# Mutating a minibinder against a PadR family regulator

The target is a PadR family transcriptional regulator from Actinomycetes, or possibly one domain of it. The site is a largely helical surface where hydrophobic side chains lie among charged ones, with strands and loops alongside.

Target sequence: MVHDVPGAGHLGVERRTEAGAAAAPRHTLSLTAEGCAELRRRLAAPTDVDIRDGSRFFVLLAFLAHLADPAAQATVLQRRLDFLSGPASFFHAGNRPLRAEDQPDPFRRGMLTIARAQSRAEKRWLTDTIAELRS

The 74-residue starting binder: SERREELIDQFILLLLMYLAAEEEYYEAKKKAEENGNEEDEFIVALLKFMMKMLSELMSDTLKELVKVIEEEEQ

Here is the predicted structure of the unmutated complex.
């Protein structure tokens, strides 16, 4: 049995009461149609932190299919590509790129090497995918 | 405050994504139990991993929100 909880409805979330033992009903949360619409609105206009933070963008990426709108999807991906290509990315100290030869040990050099390889792979995928979504 | 509102917006998006992923997870789990093939089991594992990442991001965002609220109310 599903019940709307006051306050939760404005977030597009409802509490679902499952038939369990008569003395201890279980409660789970689920999205309403309004909640799915709210998710889609937020996915189409992510915050700057959602774009700049790698972990947040990674999870955001998993849900872009929910938009079902190639132009909106391409716009979000373009924001990430612009960020990775700019001077605010992880790979700069101010206006200067971080250099592997300036790192104090092979493990910090490895961190930079691995991060650059990941960035290159992400930029390539973003570029190709944006072109496909716009075609 | 603007900082507080930004953290609330970040948390709301994470929560909505978590709930969507949870629903997909239970559906995928049921399908994998019916079919028993590796492809269906991979989808279950992927969704479980995504829920774990979302849970961690939600926890981090909530911790930061609590700190901001406490600072603003002192």
């Amino acid at each position: 049995m599903v019940h709307d909880v006051p306050g939760a409805g404005h977030l597009g979330v409802e509490r679902r009461t499952e038939a369990g033992a008569a003395a201890a009903p279980r409660h789970t949360l689920s999205l309403t149609a309004e909640g799915c619409a709210e998710l889609r609105r937020r996915l189409a206009a992510p915050t700057d932190v959602d774009i700049r933070d790698g972990s947040r963008f990674f999870v955001l990426l998993a849900f872009l299919a929910h938009l079902a709108d190639p132009a909106a999807q391409a716009t979000v991906l373009q924001r990430r590509l612009d960020f990775l290509s700019g001077p605010a990315s992880f790979f700069h100290a101010g206006n200067r790129p971080l250099r592997a030869e300036d790192q104090p040990d092979p493990f910090r050099r490895g961190m930079l090497t691995i991060a650059r390889a990941q960035s290159r792979a992400e930029k390539r995928w973003l570029t190709d995918t944006i072109a496909e979504l716009r075609s | 405050s603007e900082r507080r509102e930004e953290l609330i917006d970040q948390f709301i998006l994470l929560l909505l994504m978590y709930l969507a992923a949870e629903e997909e997870y239970y559906e995928a789990k049921k399908k994998a139990e019916e079919n028993g093939n590796e492809e269906d089991e991979f989808i279950v594992a992927l969704l479980k991993f995504m829920m774990k990442m979302l849970s961690e991001l939600m926890s981090d965002t909530l911790k930061e929100l609590v700190k901001v609220i406490e600072e603003e109310e002192q």

All structures and outcomes here are computed predictions of binding, and nothing has been measured.

Initially, binder helix 1 reaches target residues including L31, L39 and R42, while helix 2 lies along the target's S55 to F63 stretch. Mutations are always in the binder, and each mutant is built on and compared with the running best.

## The helical face around target L39 and F63

The first mutant combines L13→K and L16→Y in helix 1. L13 only grazes target L39, R42, L43, D50 and L60, while L16 rests against E38 and L39. The pair is expected to hurt badly. No reliable bound arrangement emerges, possibly because lysine puts a charge among leucines, though the bulkier tyrosine could also be responsible.

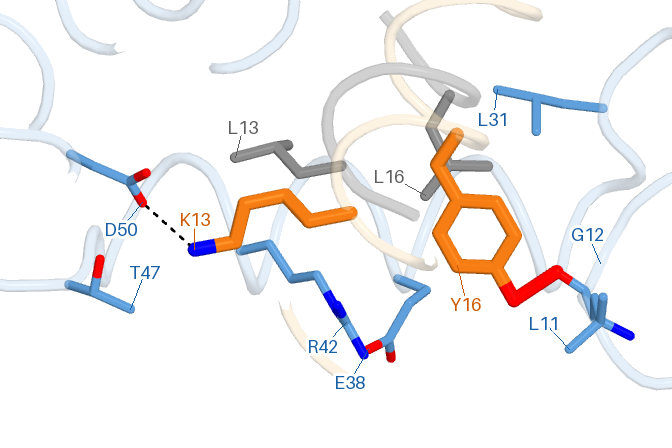
L13→K and L16→Y near target E38, R42 and D50, with old side chains in gray, new ones in orange and target residues in blue. The close-ups each come from a single predicted structure, whose polar contacts are dashed; the text goes by what most predictions agree on, which may be fewer bonds.

Next come A20→Y in helix 1 and L54→I in helix 2. A20 scarcely reaches target L31, L39 and F63, and L54 lies against V59 and F63. This mutant ranks higher and becomes the running best. Y20 settles against target L31, C36, L39, F63 and H66 and hydrogen-bonds to H66, while I54 keeps leucine's partners. The ring probably fills space that alanine leaves empty, although neither mutation is tested alone.

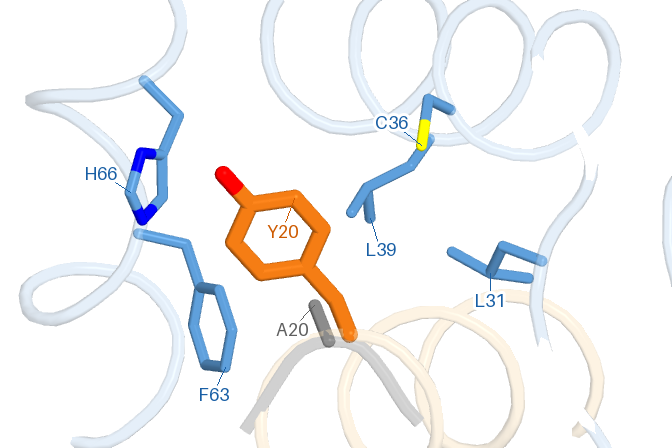
A20→Y with target L31, C36, L39, F63 and H66.

L13→I arrives with I54→Q, altering the loose contact near target L43 and the packing against V59 and F63. The result comes out far behind in the prediction. I13 sits more firmly against target R42 and L43, and Q54 keeps the same neighbors, so lost contacts don't explain it. Burying a polar amide against hydrophobic residues may be the cost.

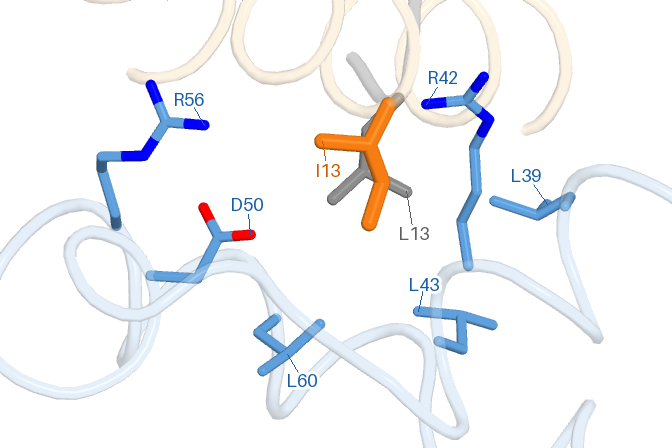
L13→I beside target L39, R42, L43 and D50.

I12→F and M53→W put an aromatic ring on each helix, where I12 leans on target R42 and M53 on F58 and V59. This is expected to be a much weaker binder. F12 adds target L11 and W53 hydrogen-bonds to the target's S55 backbone, while binder M50 trades V59 for F63. The large rings may disturb nearby packing, but the contacts give no clear answer.

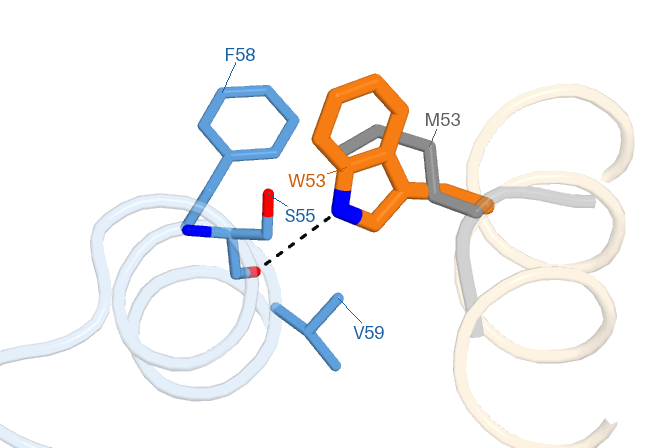
M53→W with target S55, F58 and V59.

L13→H, A21→V and F49→L all change light contacts: L13 near target L39 and L43, A21 near F63, and F49 near F58. The triple mutant underperforms severely in silico. It has no dependable placement on the target. Histidine may be too polar for the leucines there, but its effect can't be separated from the others.

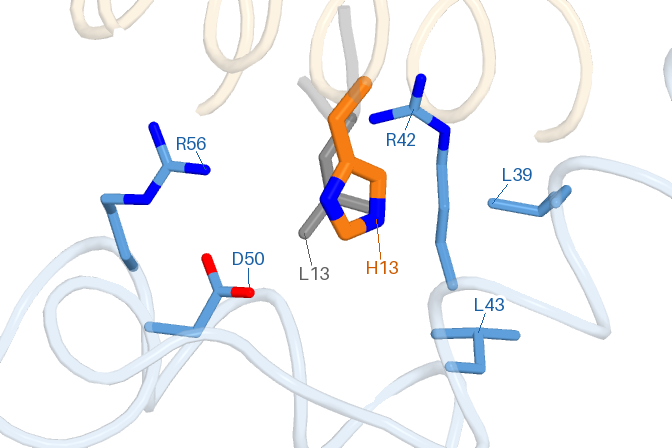
L13→H among target L39, R42, L43 and D50.

L13→F changes that same loosely seated leucine, together with L19→V, where L19 covers the target's strand residues V13, L29 and L31. These mutations are expected to help, and both are carried forward. F13 nestles against target L39, R42, L43 and D50, while V19 keeps the strand contacts and adds S30. A flat, nonpolar ring plausibly fills this pocket better than leucine does.

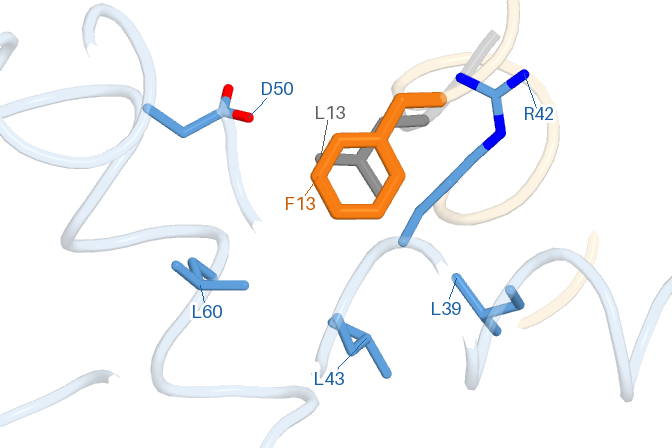
L13→F with target L39, R42, L43, D50 and L60.

## Along helix 1 and beside target R56

A21→K and E22→V replace an alanine now resting on target F63 and a glutamate that brushes L29. The ranking hardly moves, so the running best stays. K21 retains F63 and hydrogen-bonds to the target's A62 backbone, V22 finds no lasting partner, and binder Y26 loses a contact with target T28. Small gains and losses may cancel.

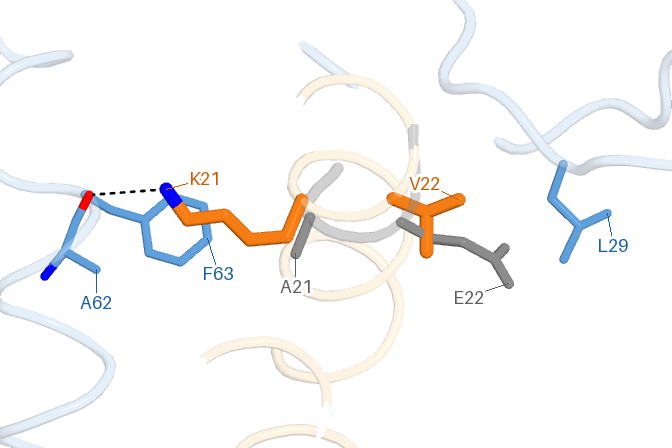
A21→K and E22→V near target L29, A62 and F63.

Another mutant combines F13→W, I54→M and L57→W. F13 occupies the target's L39/L43 pocket, I54 covers V59 and F63, and L57 lies against S55 and R56. It ranks far lower, and no convincing complex is predicted. Overcrowding by one or both tryptophans is a reasonable guess.

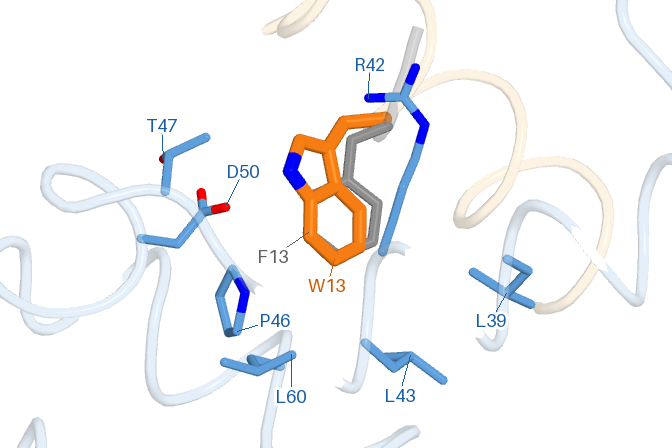
F13→W with target L39, R42, L43, D50 and L60.

Q10→F removes an amide that touches target V49 and hydrogen-bonds to R56, while I12→E puts an acid where isoleucine meets R42. The pair comes out about level in the prediction and is not kept. F10 lies against target R56, and E12 touches L11 and forms a salt bridge with R42. That charge pairing may offset the lost hydrogen bond.

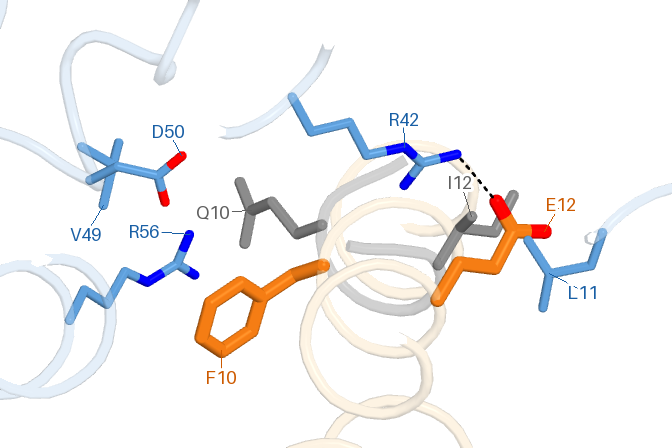
Q10→F and I12→E with target L11, R42, V49 and R56.

L16→S and L57→Q make both sites polar. L16 sits against target E38 and L39, and L57 against S55 and R56. Much weaker binding is expected, and the binder finds no well-defined position. At least one of these leucines probably supplies important nonpolar packing.

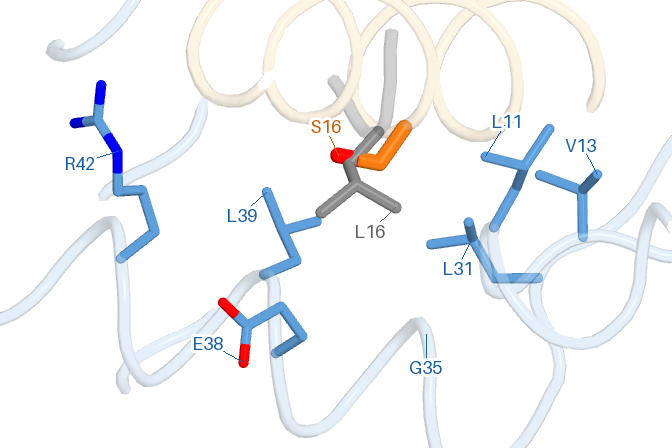
L16→S near target L11, G35, E38 and L39.

Q10→M and T61→D each replace a hydrogen-bond partner of target R56, with Q10 also touching V49. The mutant performs much like the running best in silico and is set aside. M10 only skims V49 and R56, whereas D61 forms a salt bridge with the arginine, perhaps making up for the loss.

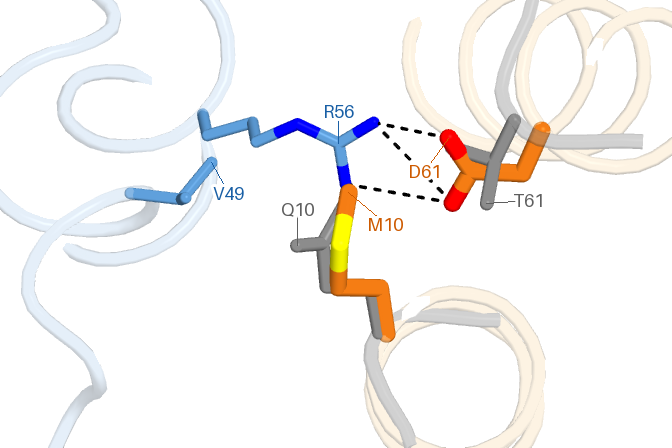
Q10→M and T61→D beside target V49 and R56.

F13→Y and Y20→F add a hydroxyl to one ring and remove it from another. F13 contacts target L39, R42, L43 and D50, and Y20 contacts L31, L39, F63 and H66. The swap is expected to hurt greatly. F20 keeps those neighbors, but Y13 loses target L43, binder I12 loses R42, and binder T61 loses its hydrogen bond to R56. The pocket may tolerate a hydroxyl poorly, though removing the one at position 20 could matter too.

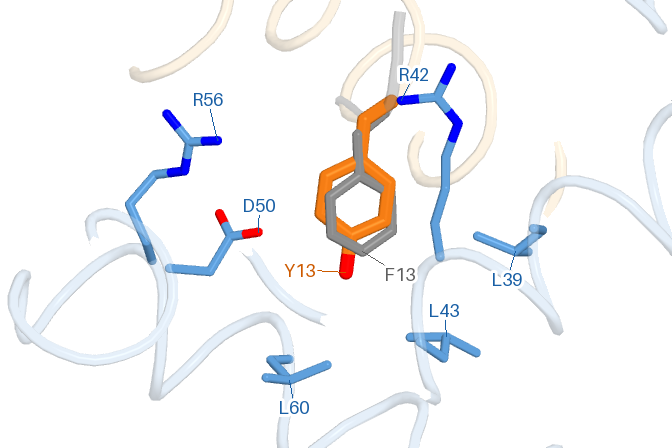
F13→Y among target L39, R42, L43 and D50.

## Helix 2 against target S55 to F63

F11→Y, M50→L and T61→V come together. F11 has no persistent contact, M50 rests on target V59 and A62, and T61 hydrogen-bonds to R56. The mutant outperforms the running best in silico and replaces it. L50 keeps methionine's partners and adds target F63, while Y11 just brushes V5 and V61 just brushes R56. Better hydrophobic packing at 50 is a plausible cause, and the threonine's hydrogen bond appears dispensable in this combination.

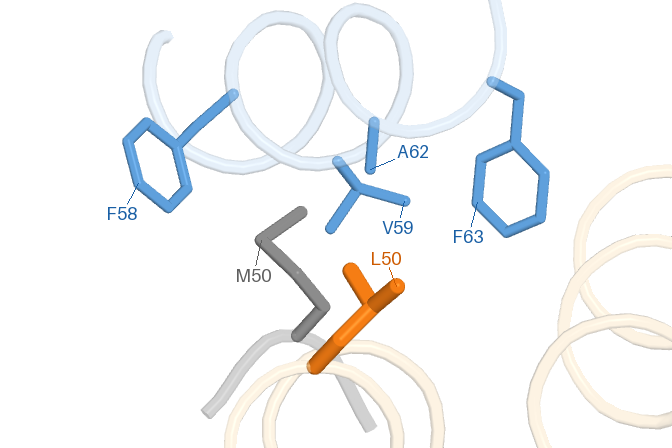
M50→L with target F58, V59, A62 and F63.

F42→A trims a binder residue with no stable target contact, and L57→N replaces a leucine now lying across target S55, R56 and V59. This one ranks lower. N57 hydrogen-bonds to S55 and R56, but both it and binder L50 lose target V59. The new polar bonds seem not to repay the lost packing, although A42 might also affect the binder's own fold.

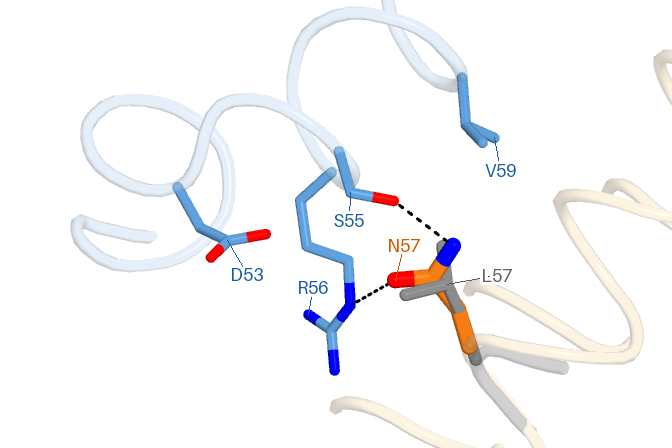
L57→N near target D53, S55, R56 and V59.

## The target's strand and loop edge

E23→M changes a helix 1 residue touching target S30, and M53→K changes one covering F58 and V59. Little change in binding is expected, and neither is adopted. M23 adds target L31, K53 only grazes V59, and binder F49 now leans on F58. Those added contacts may compensate for losing M53.

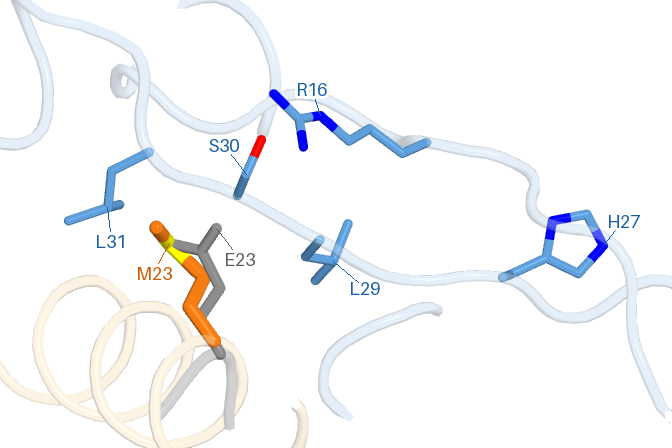
E23→M with target R16, L29, S30 and L31.

Y26→I and V66→K alter a tyrosine that scarcely meets target R26 and a valine with no regular partner on the target. The mutant ranks about the same, leaving the running best in place. I26 rests against target T28 and K66 stays out of contact, which suggests both positions are peripheral.

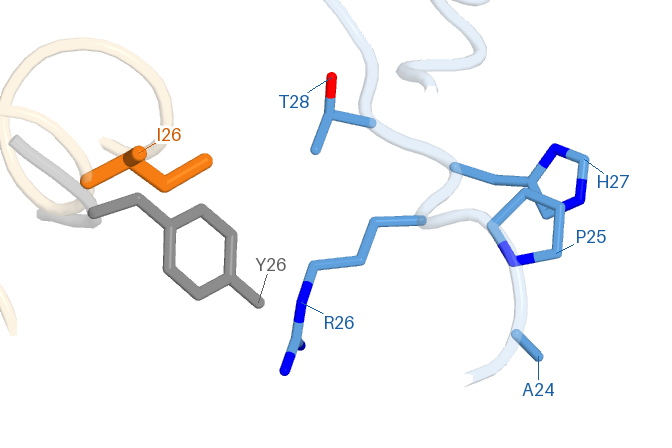
Y26→I beside target P25, R26, H27 and T28.

## The whole interface

The overall best design carries F11→Y, L13→F, L19→V, A20→Y, M50→L, L54→I and T61→V. It ranks far higher than the starting binder, and its interface is predicted with confidence.

Its sequence: SERREELIDQYIFLLLMYVYAEEEYYEAKKKAEENGNEEDEFIVALLKFLMKMISELMSDVLKELVKVIEEEEQ

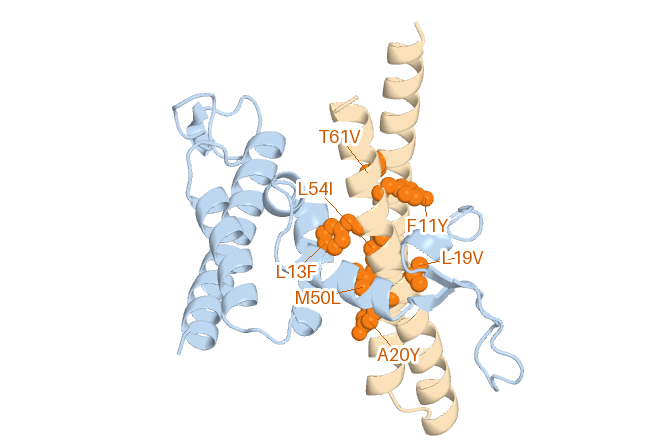
The final complex, with the target in pale blue, the binder in pale orange and side chains that differ from the start as orange spheres.

The predictions favor a hydrophobic face across both binder helices, though every mutation is tested in company, so individual preferences are inferences. On helix 1, they favor phenylalanine at 13 for the target's L39/R42/L43 pocket, tyrosine at 20 between L31, F63 and H66, leucine at 16 against E38 and L39, and a compact aliphatic residue at 19 over the strands. On helix 2, they favor leucine or isoleucine, as in L50, I54 and L57, clustered around target V59.

Polar contacts look more negotiable. Binder D9 pairs with target R42 and binder Q10 with R56, but positions 10, 12 and 61 accept some quite different side chains.

The predictions argue against lysine, histidine, tyrosine or tryptophan at 13, with isoleucine also suspect, and against polar residues at 16, 54 or 57. Large rings at 12, 16, 53 or 57 appear only in mutants that fall far behind. Above all, they favor nonpolar side chains sized to fit the center of the site over extra hydrogen bonds gained at the expense of that packing.